Biochemist: The target is a NIPSNAP domain-containing protein from Actinomycetes.

Its sequence is: MRIYQLRVYTLSTAEALERYRSIHYPRHLTSFPIFGIGVHGLWTDSSEAPRLYALLSFPADSDPAAVTDRYLASPELHADMEGFDTTAILEVTATRLTPAPGSPLV

The starting nanobody is: EVQLVESGGGLVQPGRSLTLSCAASGFTISLWILGWYRQAPGKQRELVAAISNSRTAYADSVKGRFTISRDNAKNSIYLQMNSLRPEDTALYYCAAKFPWQESPYWGQGTQVTVSS

The two are predicted to dock like this:
């Protein structure tokens, strides 16, 4: 059973959110699988706060923080984030999710 | 292996200057937020200065005396400490954080002692 995380990224401006979601986050679709990270969806909401929601999964019995740290130390991080001002990412929260009975993701 | 290694600490007289260095290995600092923190005996660790690719920030107690800088080619940051005072005596730590991390990476620290 994979470990699921809902990550919510709060950006400093709507422009930063648009760049993050349209240019930089899509690059993760190629790099994250190298580390065993699945991306199952990317969303914004209709609120005034610029947020990106990502549903991620990690290998069974892994530590998501350790997996993320391996990615952050990699050249893939630089390829994904080149040209983005990372201080525009104000907050990132992660909520561990467990599939409920009947969930299409298990 | 990620490491942050501080150097440049020592014993100095009040009014003198020191330069601290922090060399990073196992990751490239250019996209990260790096900083200097200090902890005096019996006190909580406090931010001294931070640097990103676009901004610097300083604690009020060190503004005008301390300057943080980065050298991406050497994968290092520095803290120039001028007009040192006895209250600057502390163990100084280098820290690095990417916004996705819950906790920063920390170095082991370098001691700065300011006494007459």
């Amino acid at each position: 059973m994979r470990i699921y995380q809902l990550r919510v990224y709060t950006l400093s401006t709507a422009e930063a959110l648009e760049r993050y979601r349209s240019i930089h986050y899509p690059r993760h679709l190629t790099s994250f699988p190298i580390f065993g990270i699945g991306v199952h969806g990317l969303w914004t909401d209709s609120s005034e706060a610029p947020r990106l929601y990502a549903l991620l999964s990690f290998p069974a019995d892994s530590d998501p923080a350790a997996v993320t740290d391996r990615y952050l130390a990699s050249p893939e991080l630089h390829a994904d984030m080149e040209g983005f001002d990372t201080t525009a990412i104000l907050e990132v929260t992660a909520t561990r999710l467990t599939p409920a009975p009947g969930s299409p993701l298990v | 292996e990620v490491q942050l290694v501080e150097s440049g600490g020592g014993l100095v007289q009040p009014g003198r200057s020191l330069t601290l260095s922090c060399a990073a290995s196992g990751f490239t600092i250019s996209l990260w937020i790096l900083g200097w923190y200090r902890q005096a005996p019996g006190k909580q660790r406090e931010l001294v200065a931070a640097i990103s690719n676009s901004r610097t920030a300083y604690a009020d107690s060190v503004k005008g005396r301390f300057t943080i800088s980065r050298d991406n080619a050497k994968n290092s940051i520095y803290l120039q400490m001028n007009s040192l005072r006895p209250e600057d005596t502390a163990l100084y730590y280098c820290a690095a954080k990417f916004p996705w991390q819950e906790s920063p990476y920390w170095g082991q620290g370098t001691q700065v002692t300011v006494s007459s």

Structural biologist: All the structures and outcomes here are computed, not measured, and come from assessing the interface in predicted complexes.

Biochemist: Numbering sequentially along each chain, the first step is N53Y in the nanobody's CDR2. What happens?

Structural biologist: Asn53 grazes the target's Phe84 and Asp85. The swap scores below the starting design, which remains the baseline. Tyrosine rests against Asp85, but a carboxylate is probably a poor partner for its ring.

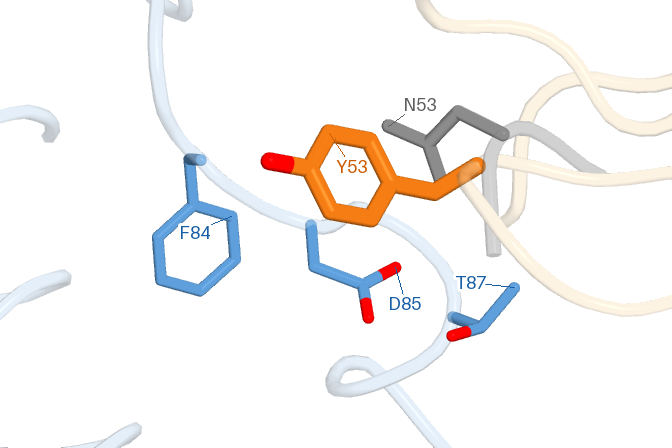
N53Y, with the old side chain gray, the new one orange, and target residues Phe84, Asp85 and Thr87 blue. These views use one predicted model apiece and draw its polar contacts as dashes; only those that persist from model to model count as bonds in the text.

Biochemist: What about F98I+P99L in CDR3?

Structural biologist: Phe98 lies against the target's Leu72, Leu77, Met81 and Thr86, and Pro99 against its Thr86 and Ile89. The pair is predicted to be severely damaging, and no reliable binding arrangement emerges. Losing either aromatic bulk or proline's rigidity could be responsible.

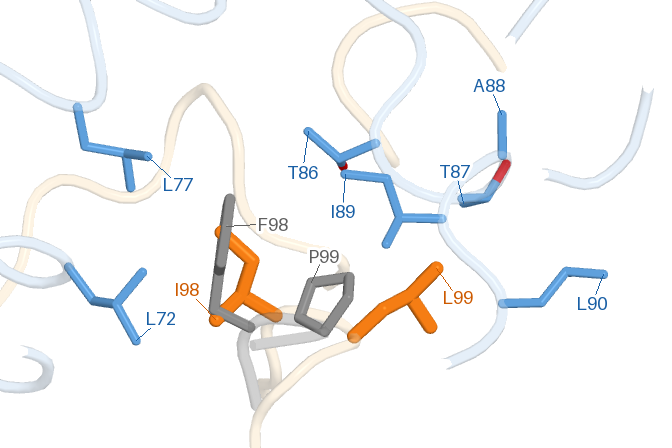
F98I+P99L, with target residues including Leu72, Leu77, Thr86 and Ile89.

Biochemist: And T28F+W32M in CDR1?

Structural biologist: Thr28 has no consistent partner, while Trp32 meets the target's Leu72. This scores far below the baseline, with the nanobody's placement uncertain. Methionine may poorly replace the broad indole, though the two swaps' effects can't be separated.

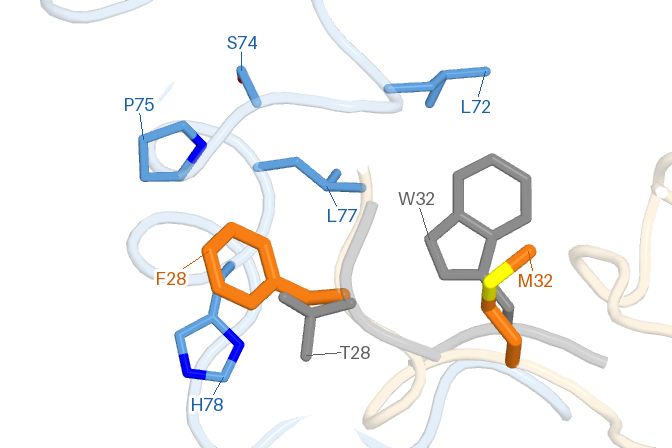
T28F+W32M, with target residues Leu72, Ser74, Pro75, Leu77 and His78.

Biochemist: How does G26Y in CDR1 fare?

Structural biologist: Gly26 only brushes the target's Ala73. The swap is computed to be strongly unfavorable. There is no dependable complex to inspect, but the loop may need a backbone shape that glycine allows.

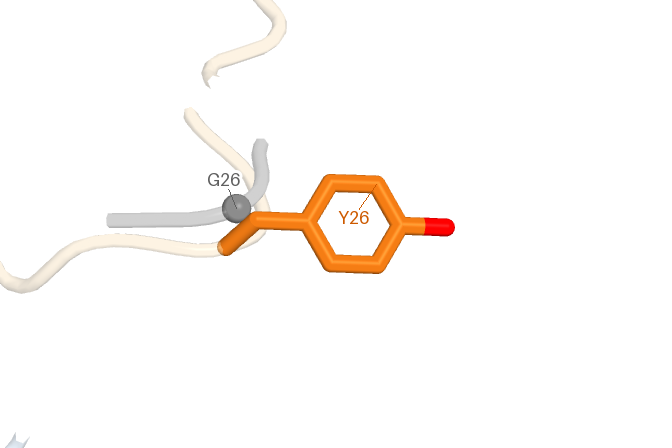
G26Y, with no target residue near enough to draw.

Biochemist: What does P99W do in CDR3?

Structural biologist: It replaces the proline touching the target's Thr86 and Ile89, and is predicted to be highly deleterious. The nanobody finds no convincing position. Tryptophan may be too bulky here, or the loop may depend on proline's constraint.

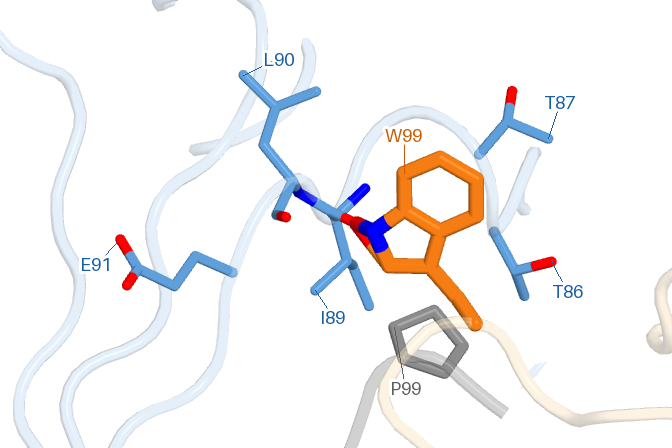
P99W, with target residues including Thr86, Thr87 and Ile89.

Biochemist: And W32S in CDR1?

Structural biologist: Trp32 leans on the target's Leu72. Serine scores far below it, leaving the binding mode unresolved. A small polar side chain presumably cannot cover that hydrophobic surface.

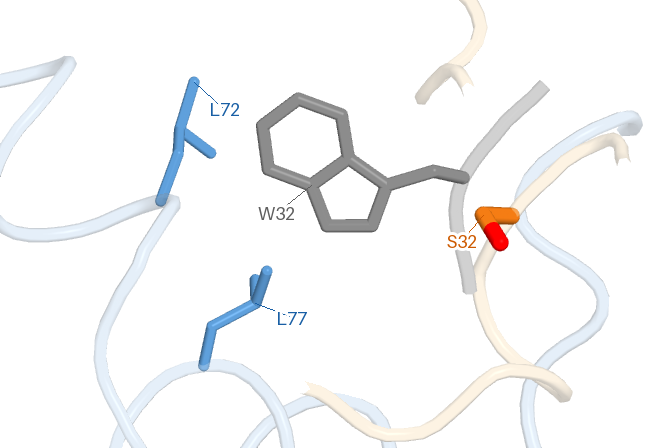
W32S, with target residues Leu72 and Leu77.

Biochemist: What about F98Y in CDR3?

Structural biologist: Phe98 sits among the target's Leu72, Leu77, Met81 and Thr86. The swap is predicted to be neutral and isn't kept. Tyrosine retains those partners except Met81, and the nanobody's Ser54 gains a hydrogen bond to the target's Asp85. Keeping the ring probably preserves most of the fit.

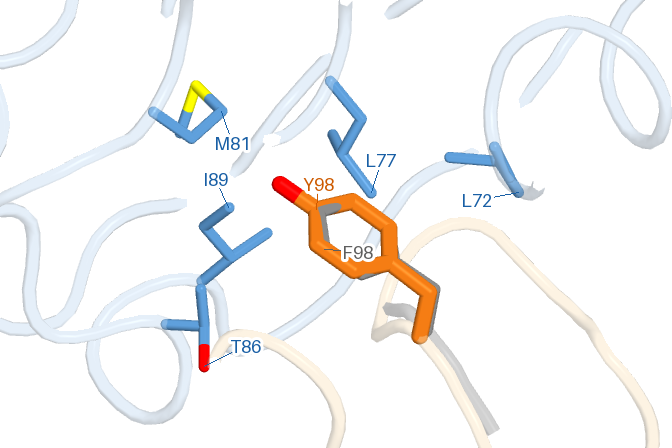
F98Y, with target residues Leu72, Leu77, Met81, Thr86 and Ile89.

Biochemist: How about F27L+L31Q in CDR1?

Structural biologist: Phe27 touches the target's Ala73. Leu31 nestles against the target's Leu77, His78 and Met81, with a backbone hydrogen bond to its Thr86. The pair is computed to be very unfavorable and yields no trustworthy complex. Polar glutamine may suit that largely greasy patch badly, but losing the Phe27 ring could also matter.

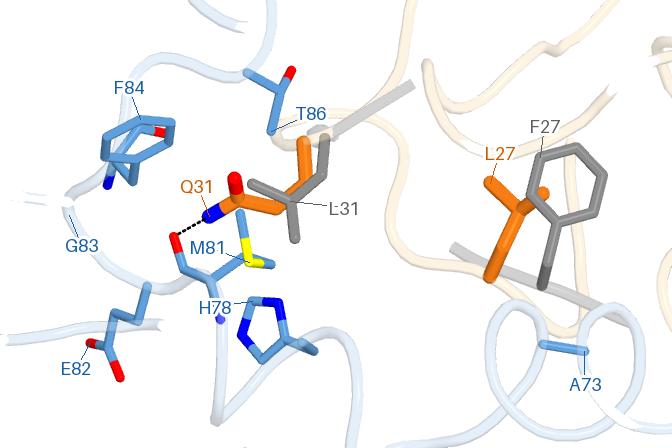
F27L+L31Q, with target residues including Ala73, His78, Met81 and Thr86.

Biochemist: And S54T in CDR2?

Structural biologist: Ser54 makes no lasting contact with the target. The swap is predicted to be beneficial and enters the baseline. Threonine settles against the target's Asp85, its extra methyl probably adding surface while the hydroxyl stays compatible with an acidic neighbor.

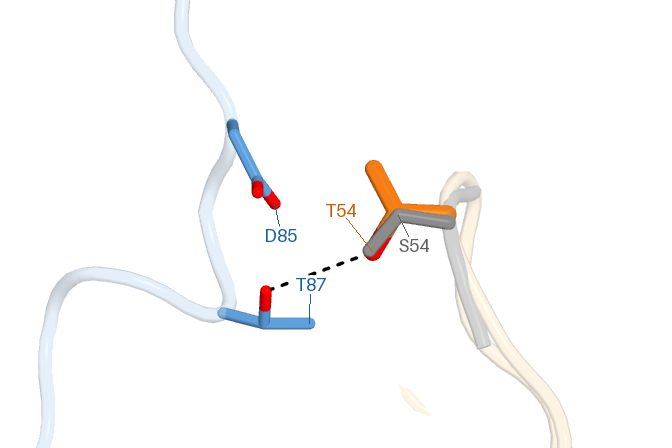
S54T, with target residues Asp85 and Thr87.

Biochemist: What comes of S52A+P104Y, in CDR2 and CDR3?

Structural biologist: Ser52 skims the target's Thr87, and Pro104 has no regular partner. This scores below the new baseline. Neither replacement gains a contact, and amid other shifts the nanobody's Thr54, Pro99 and Trp100 lose the target's Asp85, Ile89 and Tyr9, respectively. The cost may come indirectly, through loop shape.

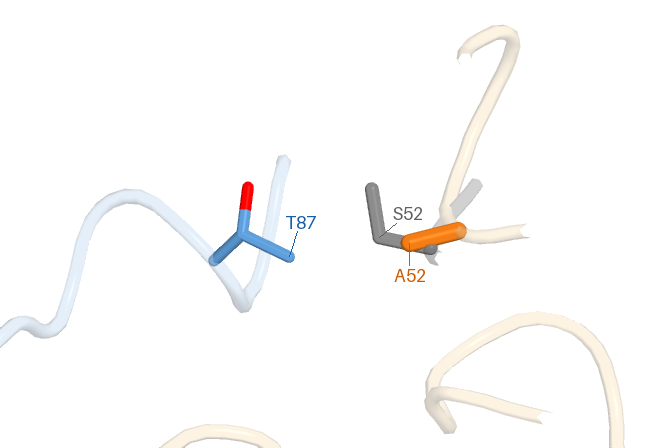
S52A, with target residue Thr87.

Biochemist: What about T28F alone in CDR1?

Structural biologist: In this baseline, Thr28 touches the target's His78. The swap is predicted to be strongly deleterious. The ring meets the target's Ser74 and Pro75 instead. Some contacts form elsewhere, but the nanobody's Trp100 loses the target's Tyr9 and a hydrogen bond to its Tyr20, which may outweigh the gains.

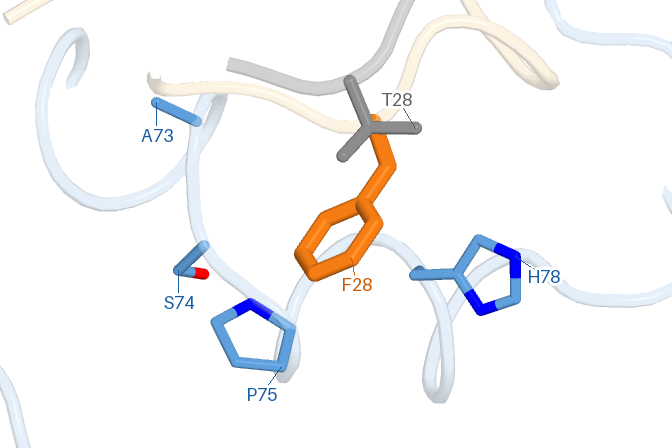
T28F, with target residues Ala73, Ser74, Pro75 and His78.

Biochemist: And W32L in the same loop?

Structural biologist: Trp32 still covers the target's Leu72. Leucine scores far below it, with no well-defined placement. Since serine also fares badly, the position seems to need the indole's size and shape, beyond simple hydrophobicity.

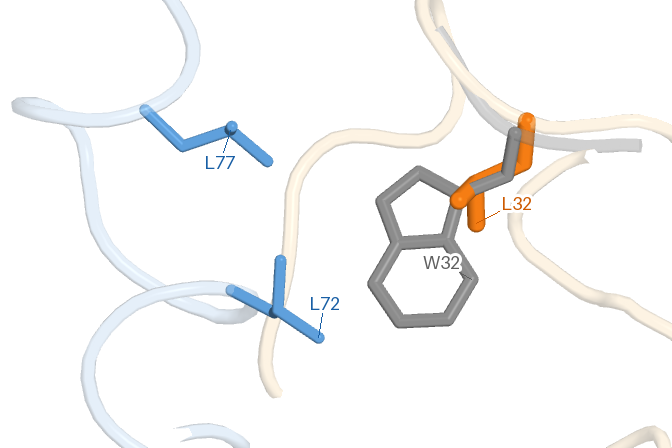
W32L, with target residues Leu72 and Leu77.

Biochemist: How does S30D+L34T in CDR1 do?

Structural biologist: Ser30 lightly touches the target's His78, while Leu34 has no stable contact. The pair is computed to be favorable and is carried forward. Asp30 hydrogen-bonds to that histidine, Thr34 remains without a partner, and the nanobody's Trp32 reaches the target's Leu77. A carboxylate suits an imidazole, but Thr34 could also help by adjusting the loop.

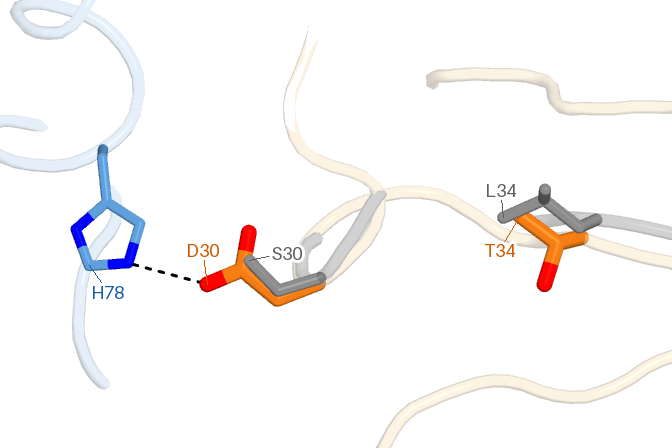
S30D+L34T, with target residue His78.

Biochemist: What about neighboring L31G?

Structural biologist: Leu31 contacts the target's Leu77, His78, Met81 and Thr86, with a backbone hydrogen bond to the last. The swap is predicted to be severely damaging, and the complex becomes uncertain. Glycine probably empties a hydrophobic site and loosens the loop.

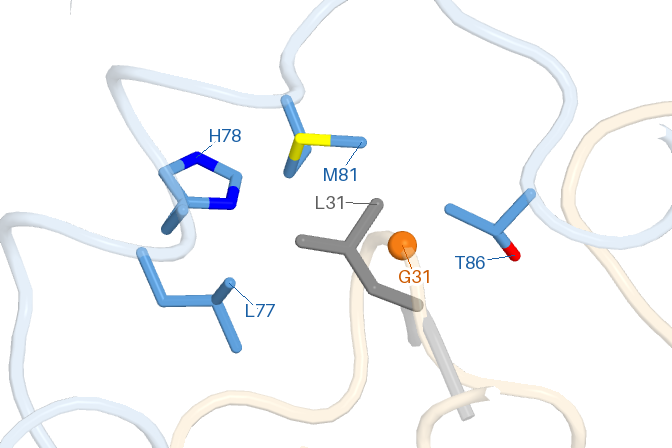
L31G, with target residues Leu77, His78, Met81 and Thr86.

Biochemist: And T28F on the current baseline?

Structural biologist: Here Thr28 has no persistent partner. The swap is predicted to be advantageous and is kept. Phe28 spans the target's Ser74, Pro75 and His78. The nanobody's Trp32 gains the target's Ala73 and a hydrogen bond to its Leu72 backbone, though some contacts with its Leu77 and Asp85 go. This swap scores far below the baseline without S30D+L34T, so that pair may arrange the site to let the ring reach His78 too.

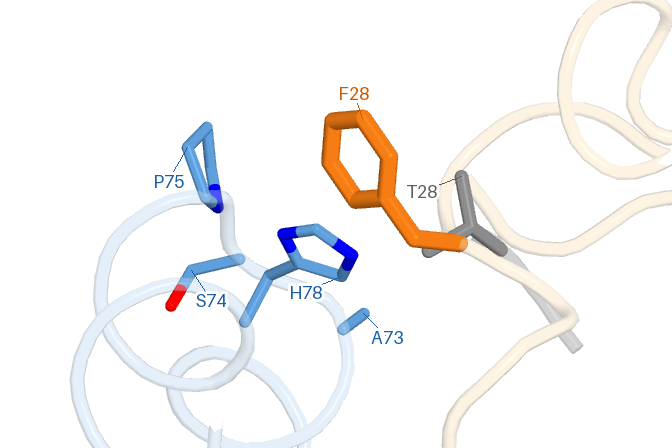
T28F, with target residues Ala73, Ser74, Pro75 and His78.

Biochemist: What does F28L+L31M do in CDR1?

Structural biologist: Phe28 covers the target's Ser74, Pro75 and His78, and Leu31 meets its His78, Met81 and Thr86. The step scores far below the baseline. Leu28 retains only His78, whereas Met31 keeps its predecessor's partners and adds the target's Leu77. That suggests the lost ring matters, although methionine's flexibility may cost something too.

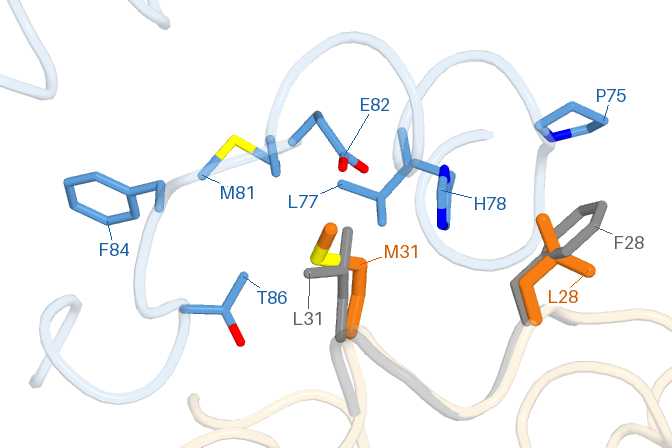
F28L+L31M, with target residues including Pro75, Leu77, His78, Met81 and Thr86.

Biochemist: How about Y105K in CDR3?

Structural biologist: Tyr105 now just grazes the target's Asp69. The swap is predicted to be tolerated, with no real gain, so the baseline stands. Lysine's contact is equally marginal, and no salt bridge appears, probably because the position is too peripheral.

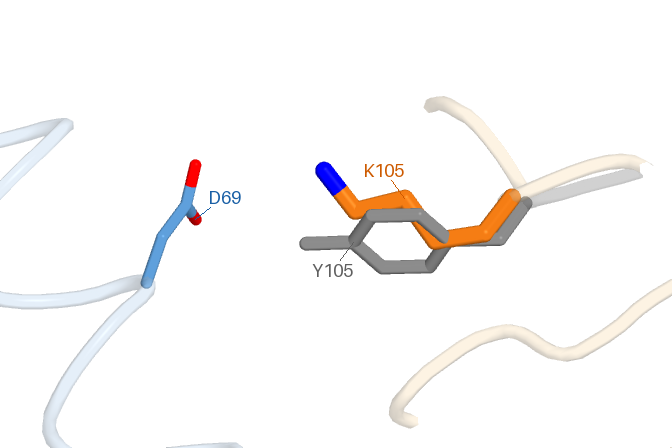
Y105K, with target residue Asp69.

Biochemist: And W32L+T54D, across CDR1 and CDR2?

Structural biologist: Trp32 lies on the target's Leu72 and Ala73 and hydrogen-bonds to the Leu72 backbone, while Thr54 touches the target's Asp85. The pair is computed to be strongly unfavorable. Neither replacement holds a contact, although the nanobody's Asn53 gains a hydrogen bond and its Arg55 a salt bridge to Asp85. Given the earlier W32L result, losing the indole may be enough, and repulsion between the aspartates could add to it.

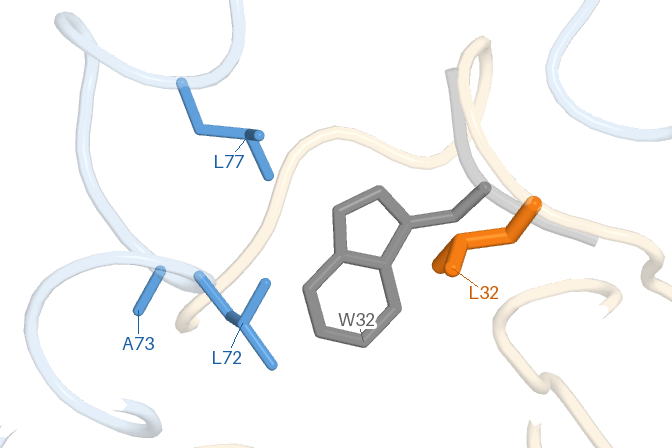
W32L, with target residues Leu72, Ala73 and Leu77.

Biochemist: What about F27Y in CDR1?

Structural biologist: Phe27 rests on the target's Ala73. Tyrosine scores below it and isn't kept. The ring has the same partner, and the nanobody's Asn53 gains a hydrogen bond to the target's Phe84 backbone, so the contacts don't explain the decline.

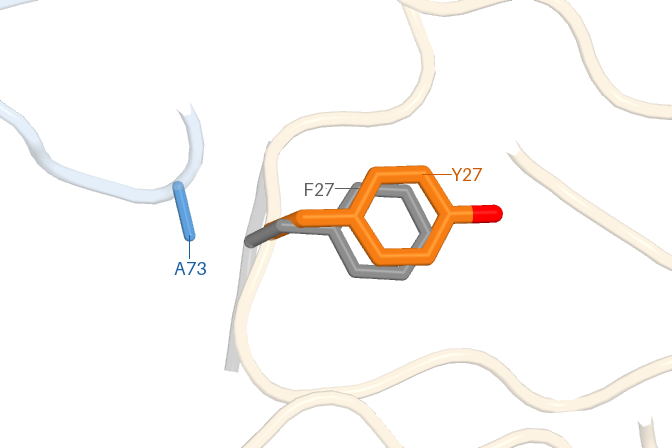
F27Y, with target residue Ala73.

Biochemist: Which design comes out best overall?

Structural biologist: The one carrying T28F+S30D+L34T+S54T, which scores far above the start and has a confidently predicted interface.

Its sequence is: EVQLVESGGGLVQPGRSLTLSCAASGFFIDLWITGWYRQAPGKQRELVAAISNTRTAYADSVKGRFTISRDNAKNSIYLQMNSLRPEDTALYYCAAKFPWQESPYWGQGTQVTVSS

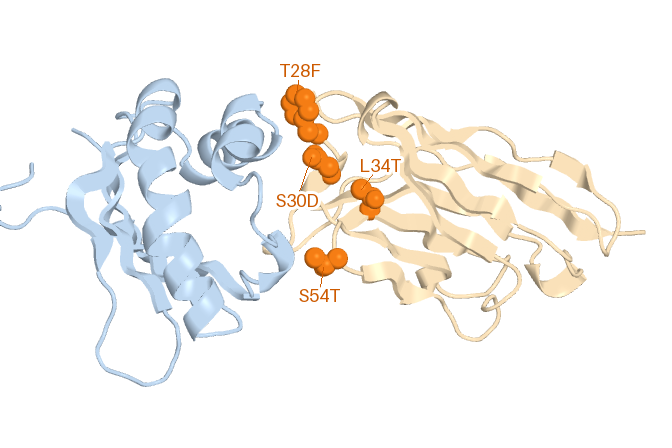
The whole final complex, with the target pale blue, the nanobody pale orange, and side chains that differ from the start as orange spheres.

Biochemist: So what does this target want from a binder?

Structural biologist: The predictions favor hydrophobic and aromatic side chains covering the target's largely helical stretch from Leu72 to Met81. In CDR1, that means Phe27 on the target's Ala73, Leu31 against its His78, Met81 and Thr86, and Trp32 covering its Leu72 while bonding to the backbone there.

In CDR3, they favor phenylalanine or tyrosine at position 98 against the target's Leu72 and Leu77, and Pro99 beside its Thr86. In the final model, Trp100 meets the target's Thr68, Leu72, Ile89 and Val92, and Gln101 hydrogen-bonds to its Asp69, though no step tests either position.

Around that core, they favor Thr54 beside the target's Asp85 and, as a pair, Thr34 with Asp30, which bonds to the target's His78. Phe28 over the target's Ser74, Pro75 and His78 helps only with that pair present, so a rejected swap can deserve another look once its neighbors change.

They argue against shrinking the nanobody's Trp32, stripping away its Leu31 side chain, putting bulky rings in place of its Gly26 or Pro99, and using tyrosine at its positions 27 or 53.